A protein surface that mixes hydrophobic side chains with charges of both signs poses a chemical problem: a binder must cover the greasy parts without stranding charged groups away from water. The site considered here is such a surface, on a largely helical part of an RNA polymerase sigma factor from Ignavibacteria.

Target sequence: MLKQIKYKSLIKQLKNKIFSYALFMVNNRMDAEDITQEVFIKLWNNFENINLKKAKSWLLSSTHNLSIDYIRKRKNIMSDTMKINENKTSKDPNIMVDPEISYKRNLLKERINNSIKKLPDNLKSVFVLYEIEGFKYKEISKALDVPINSVKVYLLRARKKLQEDLREFRYEN

Starting minibinder, 72 residues: MSELERLLQEIIEHGDPDAFLRFGVRFQKNPDANSEYIIERLKEALEKTDDPEKRQMLRELLNFVESMAASQ

Folding the sequences together gives this model.
Amino acid sequence: MLKQIKYKSLIKQLKNKIFSYALFMVNNRMDAEDITQEVFIKLWNNFENINLKKAKSWLLSSTHNLSIDYIRKRKNIMSDTMKINENKTSKDPNIMVDPEISYKRNLLKERINNSIKKLPDNLKSVFVLYEIEGFKYKEISKALDVPINSVKVYLLRARKKLQEDLREFRYEN
Amino acid sequence: MSELERLLQEIIEHGDPDAFLRFGVRFQKNPDANSEYIIERLKEALEKTDDPEKRQMLRELLNFVESMAASQ
């Protein structure tokens, strides 16, 4: 009973962070929803074996691993789709949305998010977990299975690339 | 002083591109916080700033914060 109450509190605290992280990694809302549902189902099925402190690290690691799997699956689908799209119509929803994206409110918001999504996966992971979701270095290091010094280096590299990307956009407009 | 306020101060005083990035990232996470105060400070900073690059950075940030506040 007390563990189930703590589990529900943990879900309420972390579900939005897990979804946000998955969404940045896979850049697809449906996939991010599926990843989020899958990791919390797995957490529930392992509830007796997980204490609250380890549950956070376990959730991050599971979300990261699933996100990488989804990215790989999307690369395979995208490769096949590119062959088809070169021969097919422009029914791509992204083309239909482009005029609305050119609607100019919140341009900096879109530039920031798009720049983050363009980061290499290792840099993106660290930046999103630290700067957006507020996880600590030790938590990120444990979840991603990288040394703390590598987390710090990846964070600095990510911030540098984003600064450069945002500066270049300002001068093009 | 909150982290967001510290970052804003670094932008206003130094045009710090790292502070600009981190402010943008953190503010869009919590757009309700202190929007009127931040807008007022950015407008005051624009009145006092002559450096063209810093002025452009401050204008972008002001537009960003105003847009986020309006969509609330």

All structures here are computed, and every verdict on binding is a prediction drawn from the modeled interface, not a measurement.

The binder meets the target through helices 2 and 4. Each mutant is built on the best design so far, called the reference, and compared with it.

## Mutant 1: P52E

P52E leaves predicted binding essentially unchanged. Neither proline nor glutamate makes a lasting target contact from this position in helix 4. Elsewhere, binder Val25 loses its contact with target Glu131, at no evident cost. The starting design remains the reference.

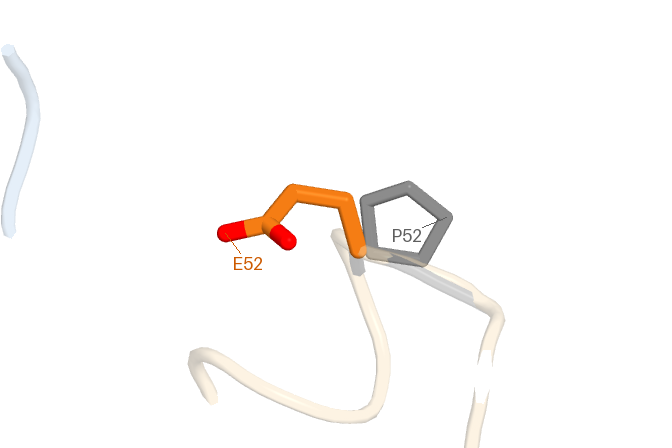
P52E, with the old side chain in gray and the new in orange; target residues, otherwise blue, are too distant to appear. Only one of the repeated predictions is pictured each time, with dashes for its possible hydrogen bonds; the discussion ignores those that don't recur across predictions.

## Mutant 2: D18Y+F20D+L21M

D18Y+F20D+L21M brings a large predicted loss and is discarded. In helix 2 of the reference, Asp18 forms a salt bridge with target Arg159 and a hydrogen bond with target Gln163. Binder Phe20 rests against target Leu108, and binder Leu21 against target Arg159 and Leu162. The mutant cannot be placed reliably on the target. Removing a charge pair and putting a carboxylate beside a leucine are both plausible causes, but their effects cannot be separated.

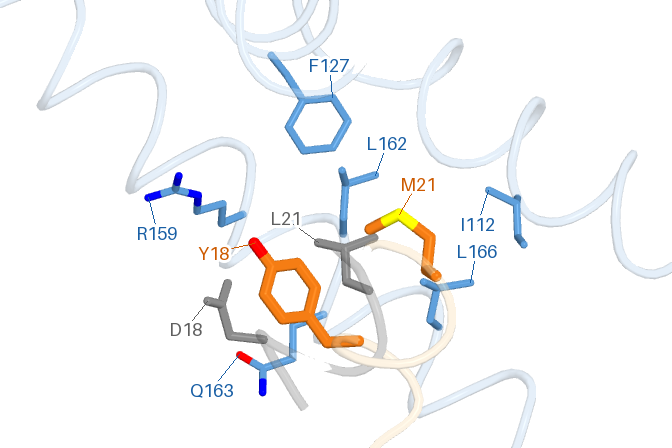
L21M and D18Y among target residues including Phe127, Arg159, Leu162 and Gln163.

## Mutant 3: D18N+L21F+Q56E

With D18N+L21F+Q56E, predicted binding is greatly reduced, and the reference stands. No trustworthy complex emerges, so we reason from the old contacts. Asparagine lacks the charge that pairs with target Arg159, and phenylalanine may be too bulky beside target Leu162. Binder Gln56, in helix 4, only grazes target Arg170 before mutation. No single change can be blamed.

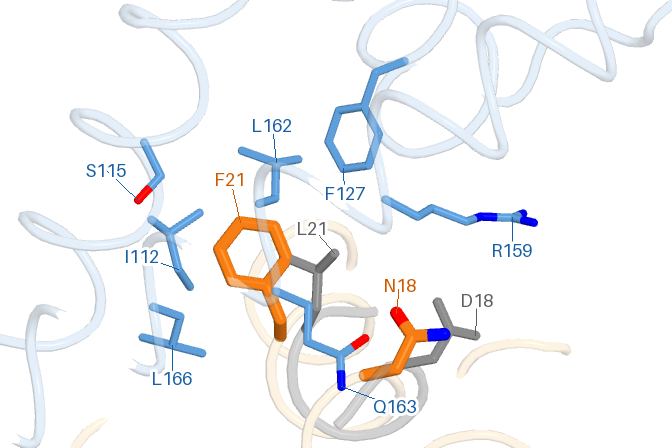
L21F and D18N, with target Ile112, Phe127, Arg159, Leu162 and neighbors.

## Mutant 4: D18E

D18E gives a predicted loss and is not kept. Glutamate preserves the salt bridge to target Arg159, but lies against target Gln163 without the hydrogen bond that aspartate makes. Binder Ser67 also loses contact with target Asn106. Since the charge is the same, the extra methylene probably spoils the geometry.

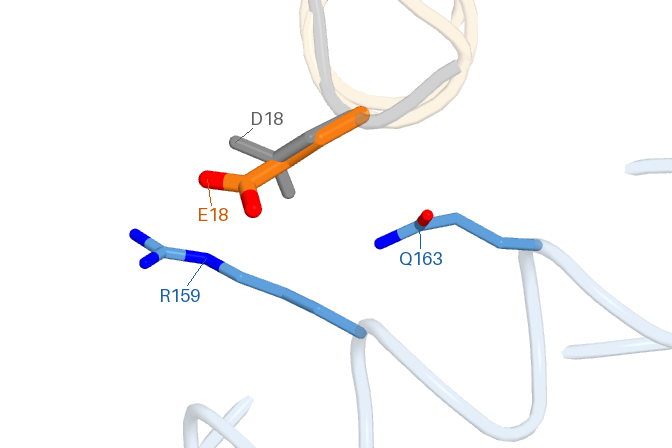
D18E beside target Arg159 and Gln163.

## Mutant 5: R22N

R22N sharply reduces predicted binding, so arginine stays. In helix 2, binder Arg22 lies against target Glu131 and Arg159 and forms a salt bridge with the glutamate. Its closeness to the positive Arg159 looks unfavorable, yet with a short, neutral asparagine the binder has no well-defined placement. The salt bridge and packing apparently outweigh the repulsion.

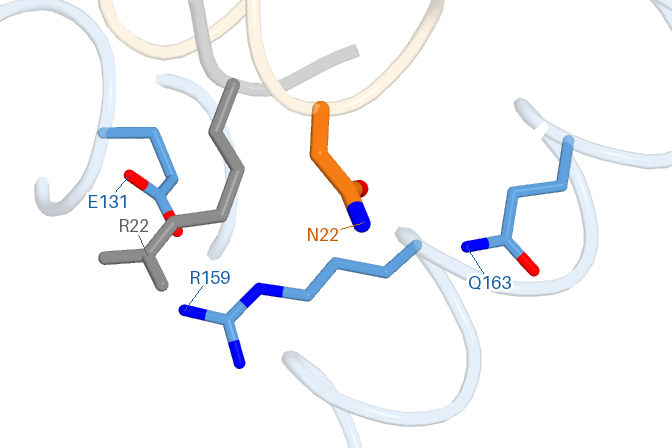
R22N with target Glu131, Arg159 and Gln163.

## Mutant 6: K29I

Predicted binding is reduced by K29I, which is dropped. Lys29 in binder helix 2 pairs with target Glu133, whereas isoleucine gives up that salt bridge and touches target Ile132. The hydrophobic contact seems too little compensation for the charge pair.

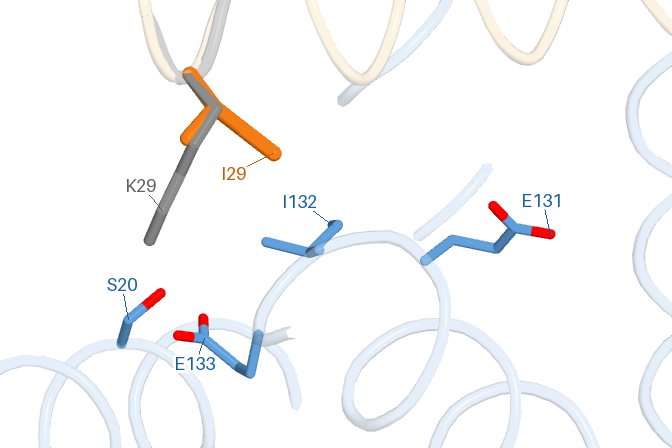
K29I near target Ser20, Glu131, Ile132 and Glu133.

## Mutant 7: F20R+L21D+R26L

A large predicted loss follows F20R+L21D+R26L, and the reference is retained. These helix 2 mutations put charges where the binder meets target Leu108 and Leu162, and remove the salt bridge from binder Arg26 to target Glu131. The resulting complex is too uncertain to read, but the combination probably mismatches both the oily and the charged parts of the site.

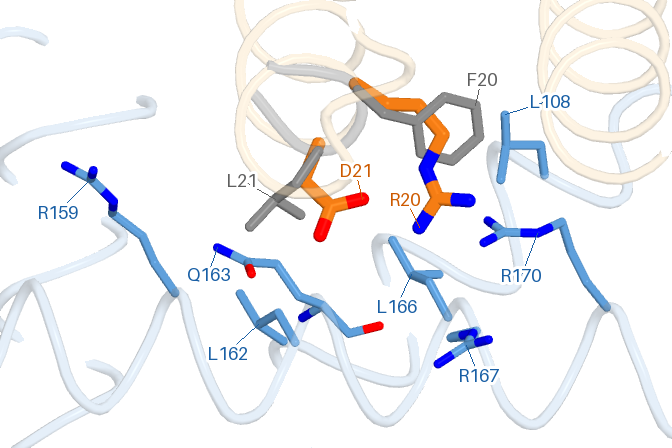
L21D and F20R overlaid on the reference pose, with target residues including Leu108, Arg159, Leu162 and Leu166.

## Mutant 8: R22H

For R22H the predicted loss is large, and the mutation is rejected. As with asparagine, no dependable bound arrangement is found. Histidine is shorter than arginine and mostly neutral, so both substitutions suggest that this position needs reach and positive charge to engage target Glu131.

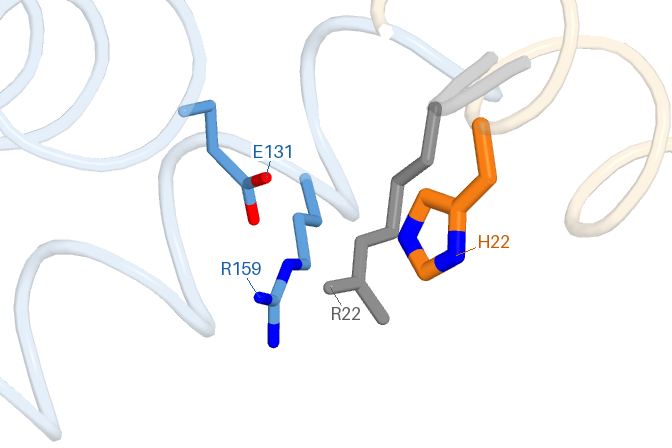
R22H beside target Glu131 and Arg159.

## Mutant 9: L7F

L7F improves predicted binding, and this mutant becomes the reference. The position lies in binder helix 1, where neither side chain holds a contact with the target. The differences appear in helix 2: binder Phe20 now reaches target Leu166, while binder Arg26 settles against target Glu131 and hydrogen bonds to its backbone. The larger ring may act indirectly, by adjusting how the binder's helices fit together.

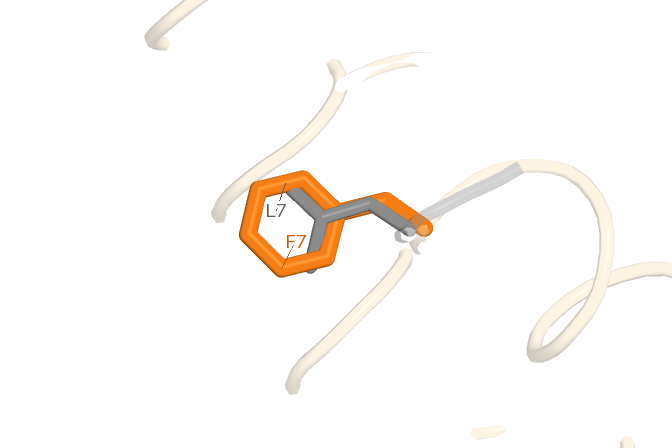
L7F, with no target residue near enough to show.

## Mutant 10: E53L+E60D+F64I

E53L+E60D+F64I produces a large predicted loss and is set aside. In helix 4 of the reference, Glu53 hydrogen bonds to target Tyr171, Glu60 leans on target Arg170, and Phe64 covers target Leu108 and Lys109. The mutant's position on the target is unresolved. Losing a hydrogen bond, shortening an acid and removing a ring could each contribute.

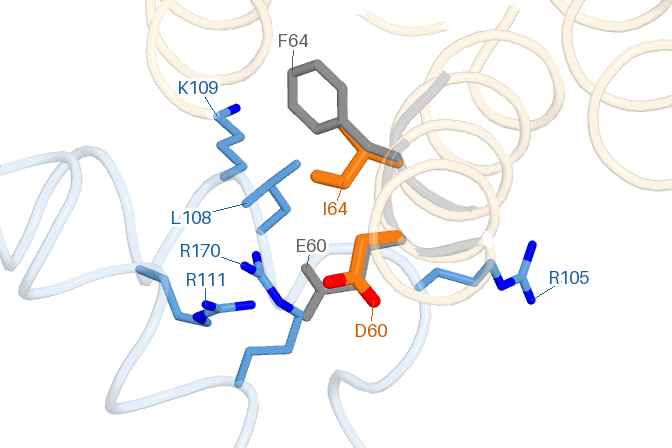
E60D and F64I superimposed on the reference pose, with target Arg105, Leu108, Lys109, Arg111 and Arg170.

## Mutant 11: E53W

E53W reduces predicted binding, so glutamate remains. Tryptophan loses both the hydrogen bond and the packing with target Tyr171, and merely brushes target Arg167. Binder Arg26 also stops packing against target Glu131. The large ring appears to find little surface to bury.

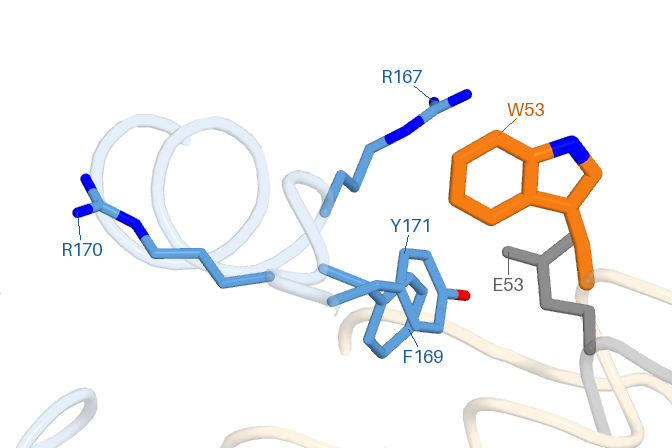
E53W with target Arg167, Phe169, Arg170 and Tyr171.

## Mutant 12: F20E+R22K+E60Q

Predicted binding is much reduced with F20E+R22K+E60Q, and none of these mutations is kept. There is no reliable complex to inspect. Glutamate is a poor chemical substitute for a ring lying on target Leu108 and Leu166. However, lysine may also engage target Glu131 differently from arginine, and glutamine removes a negative charge near target Arg170, so the cause remains open.

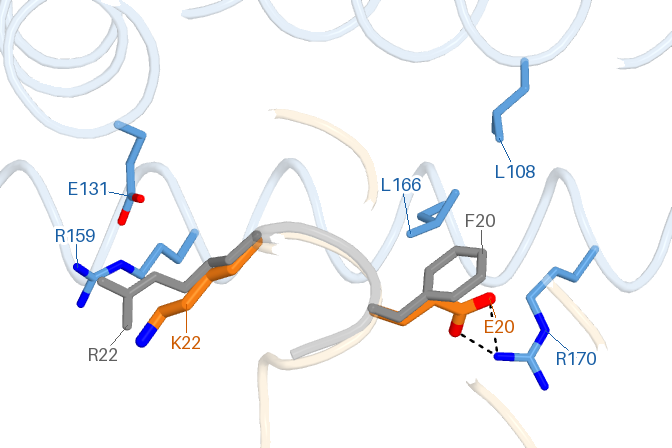
R22K and F20E among target Leu108, Glu131, Arg159, Leu166 and Arg170.

## Mutant 13: F64H

F64H yields a predicted gain and joins L7F in the reference. Histidine keeps this helix 4 position against target Leu108 and Lys109, and adds packing and hydrogen bonding with target Asn106, including a backbone hydrogen bond. Binder Gln28 also gains contact with target Lys109. A polar ring seems well suited to a spot where hydrophobic surface meets a polar loop.

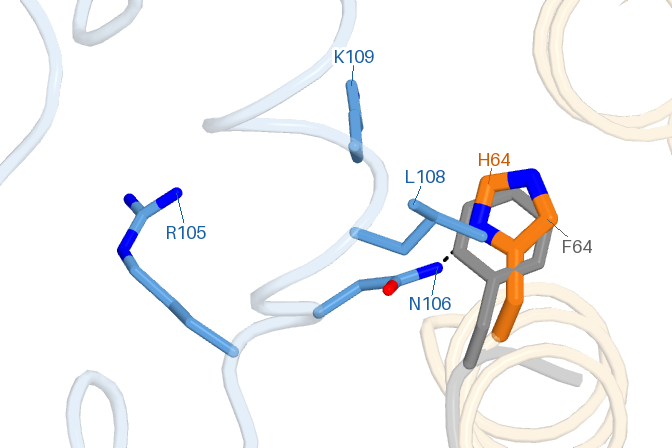
F64H beside target Arg105, Asn106, Leu108 and Lys109.

## Mutant 14: A45G

After A45G, predicted binding is about the same, and the mutation is not adopted. This helix 3 position has no persistent target contact in either form. Binder Gln28 picks up target Ile112, while binder His64 loses its packing and backbone hydrogen bond with target Asn106. These shifts may be minor or may offset each other.

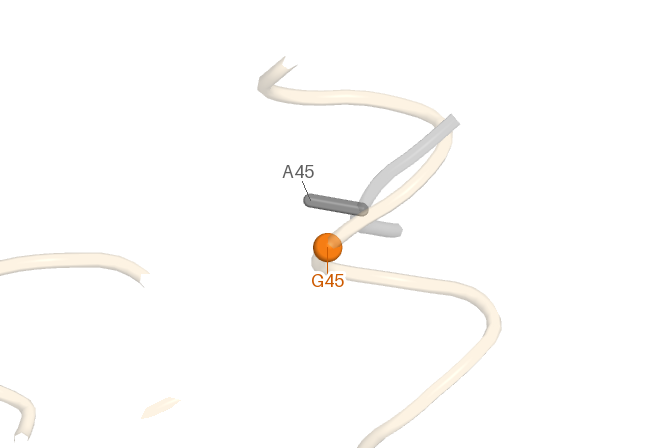
A45G, too far from the target for any of its residues to be drawn.

## Mutant 15: G24A+E60L+S67Q

G24A+E60L+S67Q gives a predicted gain, and all three mutations enter the reference. In helix 4, Leu60 gives up glutamate's salt bridges to target Arg111 and Arg170, and lies against target Phe169 and Arg170. Binder Gln67 keeps serine's contact with target Asn106 and also reaches the backbone of target Lys104 with a hydrogen bond. Ala24, in helix 2, only skims target Leu108 and Ile112.

Nearby, binder Gln56 gains hydrogen bonds to the backbone of target Arg170 and Asn173, and binder Phe20 meets target Arg170, although binder Glu53 lets go of target Tyr171. The new contacts apparently outweigh those lost, but the credit belongs to the set.

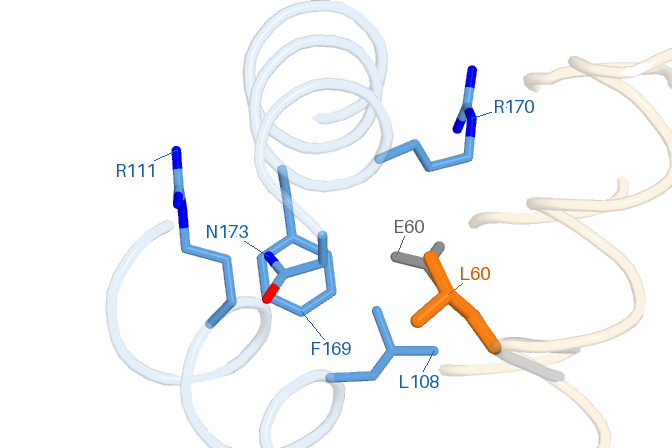
E60L with target Leu108, Arg111, Phe169, Arg170 and Asn173.

## Mutant 16: A24S+Q56M+H64S

A24S+Q56M+H64S causes a large predicted loss and is discarded. Binder Ser24 makes the same faint contacts as alanine. Binder Met56 touches target Arg170 and Asn173 but lacks glutamine's hydrogen bonds to their backbone. Binder Ser64 retains hydrogen bonding to target Asn106 yet no longer covers target Lys109. Binder Gln28 and Gln67 also lose their hydrogen bonds to the target, and binder Val25 leaves target Ile112. The damage seems spread over both helices.

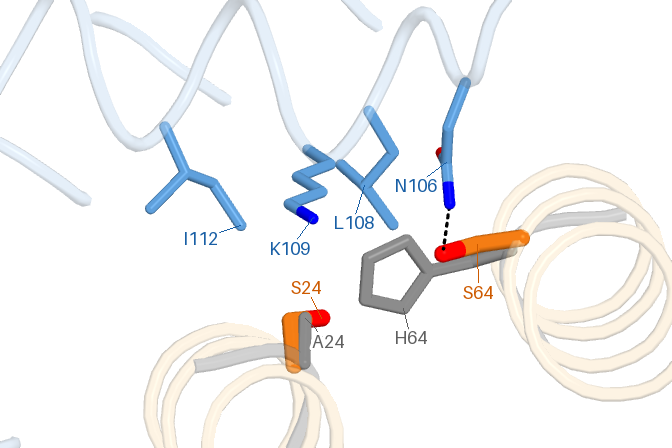
H64S and A24S with target Asn106, Leu108, Lys109 and Ile112.

## The resulting design

The best design overall is mutant 15, which carries L7F+G24A+E60L+F64H+S67Q. It shows a large predicted gain over the start, and its interface is modeled with confidence.

Final sequence: MSELERFLQEIIEHGDPDAFLRFAVRFQKNPDANSEYIIERLKEALEKTDDPEKRQMLRLLLNHVEQMAASQ

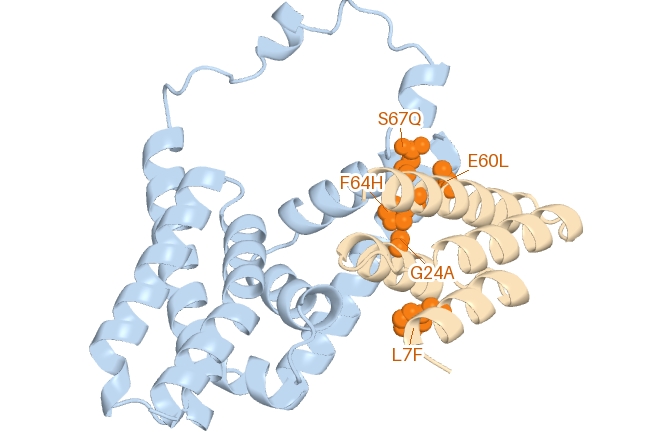
The whole final complex, with the target pale blue, the binder pale orange and side chains that differ from the start as orange spheres.

## What this target wants

On binder helix 2, the predictions favor hydrophobic Phe20, Leu21 and Val25 over the target patch formed by Leu108, Ile112, Phe127, Leu162 and Leu166. Around them belong matched polar groups: a short acid at 18 for target Arg159 and Gln163, arginines at 22 and 26 for target Glu131, glutamine at 28 for target Asn113, and lysine at 29 for target Glu133.

On helix 4, they favor a polar ring at 64 and, in combination, leucine at 60 with glutamines at 56 and 67 that reach the target backbone. Away from the interface, phenylalanine is preferred to leucine at binder position 7.

The predictions argue against lengthening binder Asp18, replacing Arg22 or Lys29 with neutral residues, and placing tryptophan at 53. With less certainty, because the evidence comes from combined mutations, they also discourage charges at 20 and 21 and the joint loss of the amide at 56 and the ring at 64.